An aspartate sits in a loop of the target, a PhnB-like domain-containing protein, carrying a negative charge into a site rich in methionine and phenylalanine. The binder facing it is an antibody Fv. All structures and binding outcomes here come from computed models of the complex, not from measurements.

Target sequence: MVLQAFINFNGNCREAVEFYAKTFGVEKQPMMTFGEMPDPDFPMTEDVKKRILYTALNIDGHNLMFSDTMPGMPFVAGNNMSLTYSTKDKKKIEKLFNALKKDGKVAMELQETFWSGFYGMVTDKFGIQWQLSLDDGKM

Starting antibody: VH: QVQLVQSGAEVKKPGASVKVSCKAFGYTFTMYIIHWVRQAPGQGLEWVGWIDPKNGGTNYAQKFQGRVTMTRDTSISTAYMELSRLRSDDTAVYYCARFHFVVMVLNIWGQGTMVTVSS VL: DIQMTQSPSSVSASVGDRVTIACRASESIEAYLNWYQQRPGKAPQLLIYAASNLLSGVPSRFSGSGSGTDFTLTINSLQPEDFATYYCQQINYDSATFGGGTKLEIK

The predicted pose of the binder on its target:
């Protein structure tokens, strides 16, 4: 058994997954769409049919899972969760941070902290919060 | 067309068992959980439990734990609910309904199966 | 378990009247509350999902509102076909719970 993150979007999941695949340099996996779940009580426009029911990315051996919500269902982007990416490769931290901050909001520029010699916090353009941390043994 | 078709009415004596079937049409049976809901004459709707046709996993209301068994046969797209040690207060219409997990509804219902328990 | 308390248990009303039915959850269910209509001898039919969304084909005289623990169904300008029993329901991935029902009768 393994603990995994599952991220929900409100219609832009495909764009987000394509962005993360490019950013982390990983292959996209098959995408299951809402159009594969026809229901006579929930007729769908073509745009809704293309929404992502499920997909995933494998990033450094770990799955990150993704979906869209259906229009009309509750959706609230929060600020109390973040994803932490940690590596011993300082150049990779800088590359990922710069990619994730594009059209996003930087909460903490890459800097030294007491727990990491190269650490930053960013919310990307899709509203996902990231912590990027050099794994240098400080904590 | 998407629909659920249930087996016909049953008359049983106290202490017997009943097995109600629910055959799915017009969709991929293993993609949707099936709920069972009953309604005694003149009374409200009562949730019995659900079955996941993909893996056979189930969850039952506490009231029915130990007396209800839900199964399925994916080769004929059919779900089953068996209720044992029947009592007169098990007299009800038993419905199956398909769960749409994206919008969180039970919107596709079978026609209902009347089960009458009498001495 | 989440308990759903529905009131009133019955209402007498005339064609053209406005009726409001209340449903209360024993704990917050956010907006995951559905409303069903049931005619005698028929299976329940979904009217409203996620507290306020009308199912396709449901007349606009029906509306739902609320979040958290308190929810209402409102029927404006009652029609003869609206005389039925109405149930609220919470549902999650574990279970479902129905309210006790509200029987809407012609006065």
């Amino acid at each position: 058994m393994v603990l995994q993150a599952f991220i929900n979007f409100n219609g832009n999941c495909r764009e987000a997954v394509e962005f993360y695949a490019k950013t982390f340099g990983v292959e996209k996996q098959p995408m299951m769409t809402f159009g594969e779940m026809p229901d006579p009580d929930f007729p769908m426009t073509e745009d809704v049919k293309k929404r992502i029911l499920y997909t995933a990315l494998n990033i450094d051996g770990h799955n990150l899972m993704f979906s869209d919500t259906m229009p009309g269902m509750p959706f609230v982007a929060g600020n109390n969760m973040s994803l932490t990416y940690s590596t011993k490769d300082k150049k990779k931290i800088e590359k990922l941070f710069n990619a994730l901050k594009k059209d996003g909001k930087v909460a903490m520029e890459l800097q030294e902290t007491f727990w990491s010699g190269f650490y930053g916090m960013v919310t990307d353009k899709f509203g996902i919060q990231w912590q990027l941390s050099l794994d240098d043994g400080k904590m | 067309q998407v629909q659920l078709v249930q087996s016909g009415a049953e008359v049983k004596k106290p202490g017997a068992s009943v097995k109600v079937s629910c055959k799915a049409f017009g969709y991929t049976f293993t993609m949707y959980i099936i709920h069972w809901v009953r309604q005694a004459p003149g009374q409200g709707l009562e949730w019995v439990g659900w079955i996941d046709p993909k893996n056979g996993g189930t969850n039952y209301a506490q009231k029915f734990q130990g007396r209800v068994t839900m199964t399925r046969d994916t080769s004929i797209s059919t779900a089953y609910m068996e209720l044992s040690r029947l009592r007169s207060d098990d007299t009800a219409v038993y419905y199956c309904a398909r769960f749409h997990f994206v919008v969180m509804v039970l919107n596709i219902w079978g026609q209902g199966t009347m089960v009458t328990v009498s001495s | 378990d989440i308990q759903m308390t529905q009131s009133p248990s019955s209402v007498s009303a005339s064609v053209g009247d406005r009726v409001t039915i209340a449903c209360r959850a024993s704990e917050s269910i956010e907006a995951y509350l559905n409303w069903y209509q049931q005619r005698p001898g028929k299976a329940p039919q979904l009217l409203i999902y996620a507290a306020s969304n009308l199912l396709s084909g449901v007349p606009s005289r029906f509306s739902g509102s609320g979040s958290g623990t308190d929810f209402t169904l409102t029927i404006n300008s009652l029609q003869p076909e609206d005389f039925a029993t109405y149930y609220c329901q919470q549902i999650n991935y574990d279970s479902a719970t129905f309210g006790g029902g509200t029987k809407l009768e012609i006065k």

Numbering runs sequentially along each chain and follows no antibody scheme. At the start, the third heavy-chain binding loop, CDR-H3, meets that aspartate, target Asp39, and its oily neighbours, while the light chain lies against target Phe42 and Met73. Each candidate makes one swap in the incumbent, the best design so far.

Q: What does heavy-chain Met31Val do in CDR-H1?

A: Predicted affinity holds about level, and the incumbent stays. The short, branched valine rests against target Met37 as methionine does, which suggests that this contact does not need a long side chain.

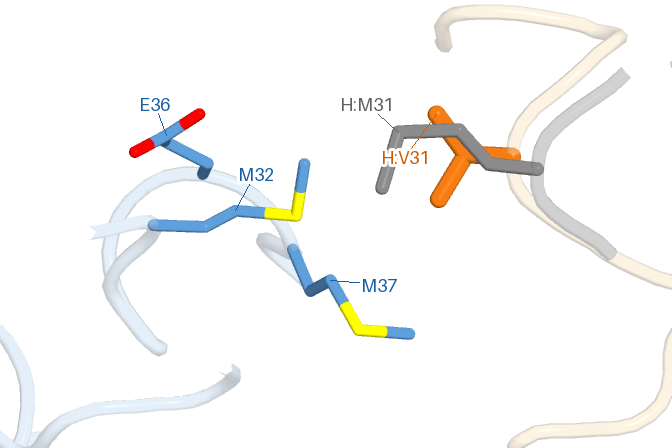
Heavy-chain Met31Val is shown near target Met32, Glu36 and Met37, with the old side chain gray, the new one orange and target residues blue. Here and below, any dashes link polar atoms that lie close in one sampled model; only those that persist from model to model count as bonds in the text.

Q: How does heavy-chain Met104Leu fare in CDR-H3?

A: The swap is computed to be roughly neutral and is not kept. Methionine touches target Met73, whereas leucine finds no lasting partner. Meanwhile, heavy-chain Asn107 settles against target Asp41. The lost contact may be minor, or the new one may offset it.

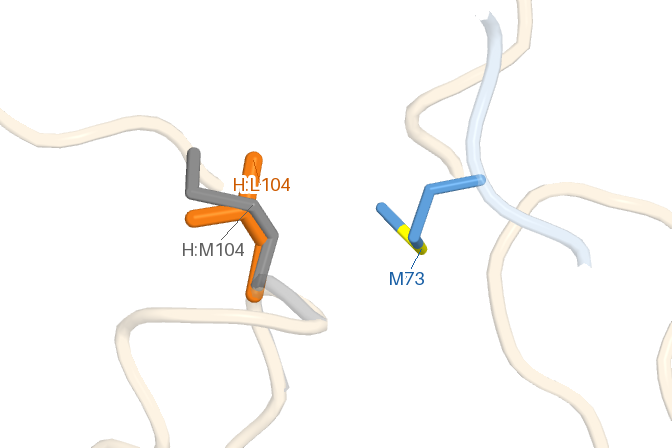
Heavy-chain Met104Leu appears beside target Met73.

Q: What follows from light-chain Leu55Trp in CDR-L2?

A: Predicted affinity falls steeply, so leucine remains. Leucine lies against target Asp41 and Phe42, but with tryptophan the antibody cannot be placed reliably. The double ring is perhaps too bulky for the space beside this target loop.

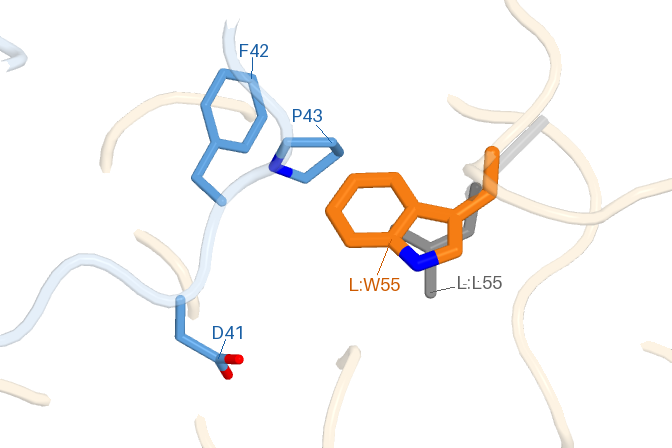
Light-chain Leu55Trp is drawn with target Asp41, Phe42 and Pro43.

Q: What is the effect of heavy-chain Val102Ile in CDR-H3?

A: The modelled interaction is about as strong as before, and the incumbent stands. Isoleucine keeps valine's contacts with target Phe34, Met37 and Met70 and, being one carbon larger, also reaches target Leu53. An added contact does not guarantee a predicted gain.

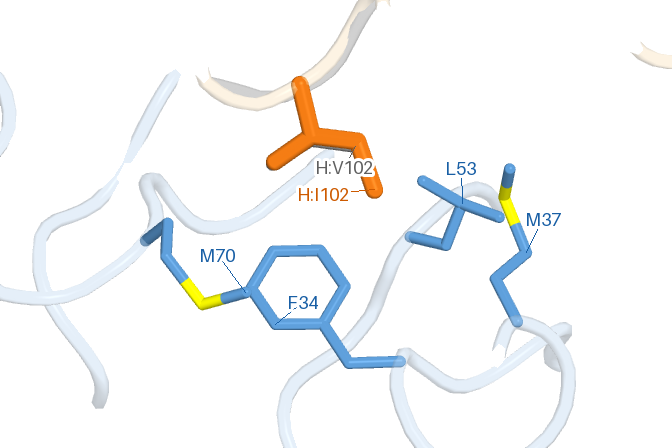
Heavy-chain Val102Ile is shown among target Phe34, Met37, Leu53 and Met70.

Q: What happens next door with heavy-chain Phe101Pro?

A: Predicted binding hardly changes, and the swap is set aside. Phenylalanine touches target Met37 and Leu53, while the compact proline retains only Met37. The aromatic ring therefore seems dispensable.

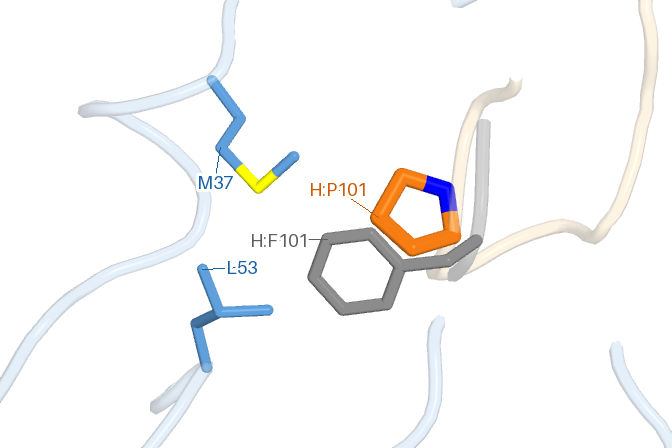
Heavy-chain Phe101Pro appears with target Met37 and Leu53.

Q: How does heavy-chain Phe101Leu fare at the same position?

A: It is predicted to boost binding, and this candidate becomes the incumbent. Leucine keeps target Met37 and gives up target Leu53. Elsewhere, heavy-chain Met31 gains target Met32, heavy-chain His100 loses target Phe42, and light-chain Ser56 loses target Pro43.

Proline has the same direct partner, so that contact cannot explain the gain. Leucine may fit more easily than phenylalanine without constraining the backbone as proline does.

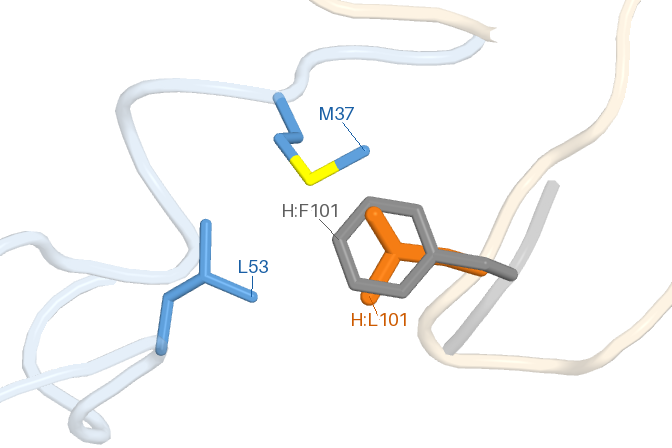
Heavy-chain Phe101Leu is drawn beside target Met37 and Leu53.

Q: What does heavy-chain Asn107His do further along CDR-H3?

A: The modelled interaction gets much weaker, and asparagine stays. Its amide forms hydrogen bonds with target Asp39 and Asp41, whereas the histidine candidate has no dependable bound arrangement. Histidine can also donate hydrogen bonds, but its larger ring probably presents them in an unsuitable geometry.

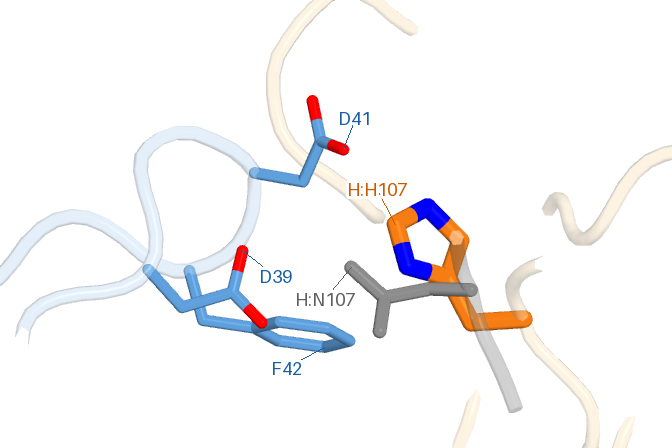
Heavy-chain Asn107His is shown with target Asp39, Asp41 and Phe42.

Q: What comes of light-chain Tyr32Phe in CDR-L1?

A: This swap is computed to be unfavorable and is dropped. Either ring lies against target Met73 and Pro74, although heavy-chain Met31 now loses target Met32. Tyrosine's hydroxyl appears to help, but the local contacts do not show how.

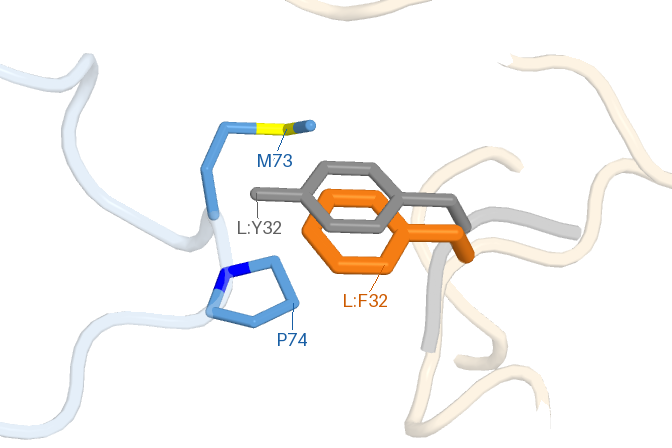
Light-chain Tyr32Phe appears beside target Met73 and Pro74.

Q: How does heavy-chain Asn107Asp compare with the incumbent?

A: It is predicted to diminish binding greatly, so asparagine again remains. The model no longer settles on a trustworthy complex. Aspartate has nearly the same shape as asparagine, but replaces the hydrogen-bond donor with a negatively charged oxygen that likely repels target Asp39 and Asp41.

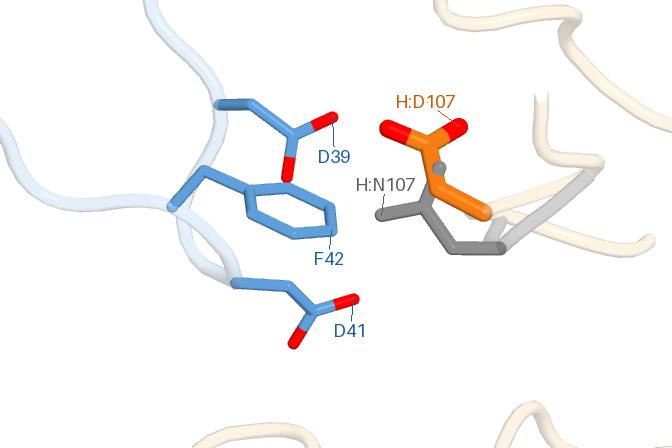
Heavy-chain Asn107Asp is laid onto the incumbent's pose beside target Asp39, Asp41 and Phe42.

Q: What does light-chain Tyr49Lys do in the framework?

A: Predicted affinity falls sharply, and the swap is discarded. Although outside the binding loops, the tyrosine presses against target Phe42 and Met73. With lysine, the antibody's placement becomes uncertain. A flexible, charged side chain is plausibly a poor substitute on this oily surface.

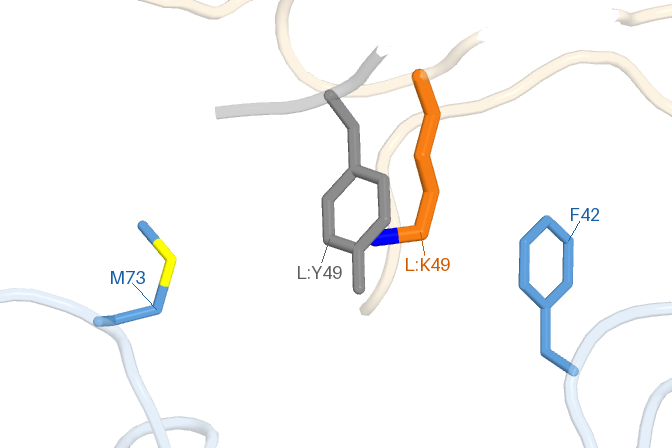
Light-chain Tyr49Lys is drawn with target Phe42 and Met73.

Q: And what does light-chain Tyr49Phe do there?

A: It is computed to be strongly unfavorable, leaving the incumbent in place. Phenylalanine preserves the ring that meets target Phe42 and Met73, yet no reliable binding geometry emerges. Both replacements lack the hydroxyl, suggesting that the whole tyrosine matters, though its contacts do not reveal why.

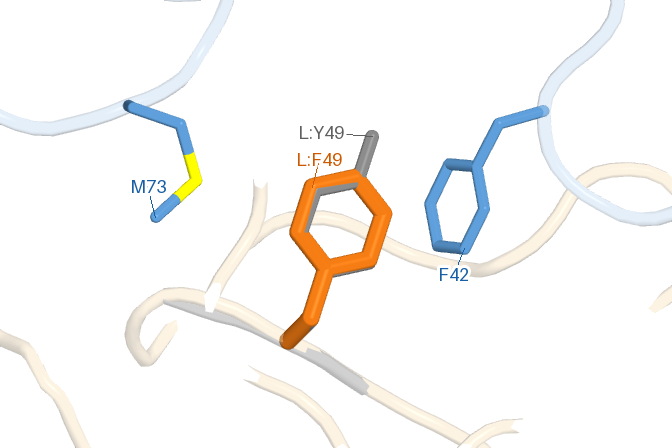
Light-chain Tyr49Phe is laid onto the incumbent's pose near target Phe42 and Met73.

Q: What follows from heavy-chain Val102Leu in CDR-H3?

A: The modelled interaction gets stronger, and the swap joins heavy-chain Leu101 in a new incumbent. Valine at this stage touches only target Phe34 and Met70, while leucine also reaches target Met37 and Leu53.

Isoleucine reaches the same residues without benefit, so leucine's branching farther from the backbone may suit this hydrophobic patch better. However, the isoleucine candidate carries heavy-chain Phe101, so the neighbour could also matter.

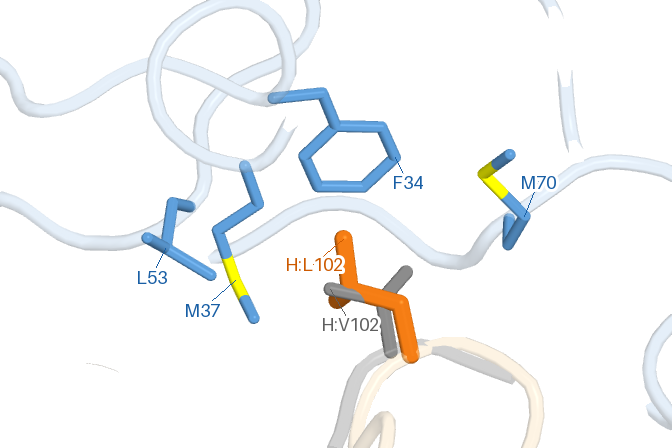
Heavy-chain Val102Leu is shown among target Phe34, Met37, Leu53 and Met70.

Q: How does light-chain Leu55Lys fare in CDR-L2?

A: Computed binding is essentially unchanged, and leucine is retained. Lysine loses the contact with target Phe42 but stays against target Asp41 and forms a salt bridge with it. The charge pairing may repay the lost packing, and a slender side chain may fit where tryptophan does not.

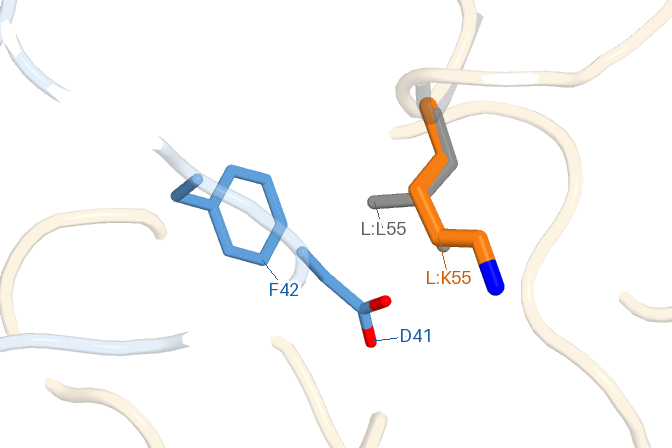
Light-chain Leu55Lys appears with target Asp41 and Phe42.

Q: What is the effect of heavy-chain Met31Ile in CDR-H1?

A: There is little change in predicted affinity, so methionine stays. Isoleucine keeps target Met37 and loses target Met32, while heavy-chain His100 regains target Phe42. Like the valine result, this suggests a position that accepts several hydrophobic shapes.

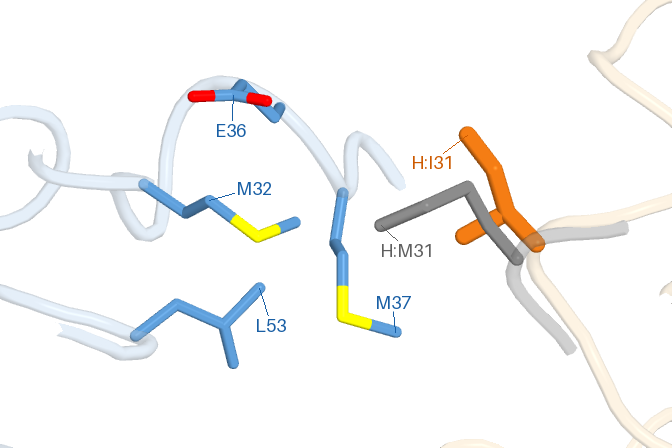
Heavy-chain Met31Ile is drawn near target Met32, Glu36, Met37 and Leu53.

Q: What happens with heavy-chain His100Asn in CDR-H3?

A: Predicted affinity rises, making this candidate the incumbent. Histidine simply rests against target Asp39, whereas asparagine forms a hydrogen bond with it. The smaller amide probably places a donor where the carboxylate can use it. Heavy-chain Leu102 loses target Leu53 at the same time, so that contact seems inessential.

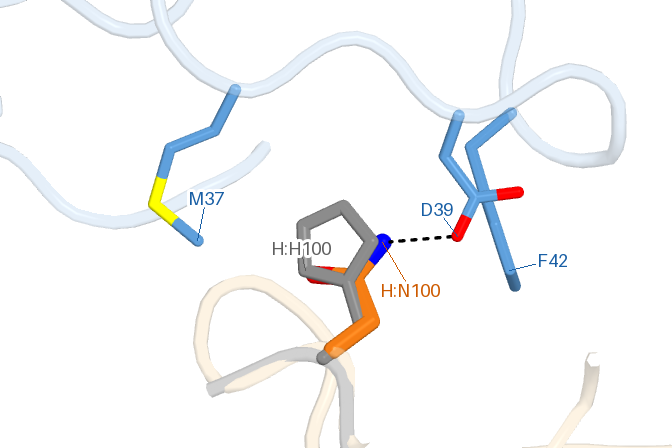
Heavy-chain His100Asn is shown with target Met37, Asp39 and Phe42.

The best design overall combines heavy-chain His100Asn, Phe101Leu and Val102Leu, consecutive swaps in CDR-H3. Its predicted binding is far stronger than that of the starting antibody, and its interface is modelled with confidence.

Final antibody: VH: QVQLVQSGAEVKKPGASVKVSCKAFGYTFTMYIIHWVRQAPGQGLEWVGWIDPKNGGTNYAQKFQGRVTMTRDTSISTAYMELSRLRSDDTAVYYCARFNLLVMVLNIWGQGTMVTVSS VL: DIQMTQSPSSVSASVGDRVTIACRASESIEAYLNWYQQRPGKAPQLLIYAASNLLSGVPSRFSGSGSGTDFTLTINSLQPEDFATYYCQQINYDSATFGGGTKLEIK

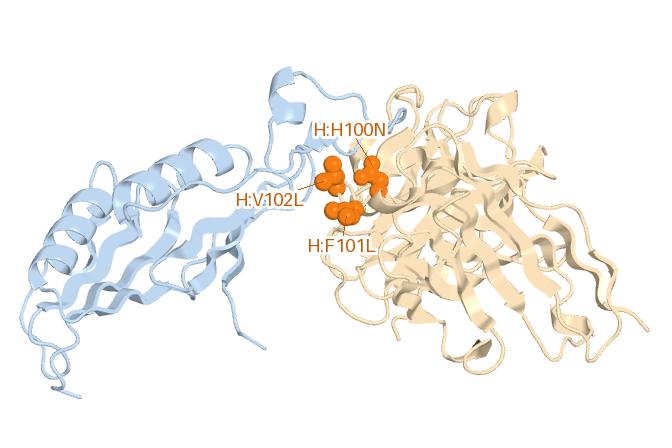
The whole final complex shows the target in pale blue and the binder in pale orange, with side chains that differ from the start as orange spheres.

Against this target, the predictions favor compact hydrogen-bond donors facing the acidic loop. Heavy-chain Asn100 bonds to target Asp39, and heavy-chain Asn107 to target Asp39 and Asp41. Heavy-chain Arg98 adds a salt bridge to target Asp39, though no swap tests its contribution.

On the oily surface, they favor leucines at heavy-chain 101 and 102, which together cover target Phe34, Met37 and Met70. They also favor tyrosines at light-chain 32 and 49, over target Phe42, Met73 and Pro74. There is more freedom at heavy-chain 31 and 104, which tolerate the hydrophobic alternatives tried, and at light-chain 55, which accepts leucine or lysine.

The predictions argue against histidine or aspartate at heavy-chain 107, tryptophan at light-chain 55, lysine at light-chain 49, and removing the hydroxyl from light-chain Tyr32 or, especially, Tyr49.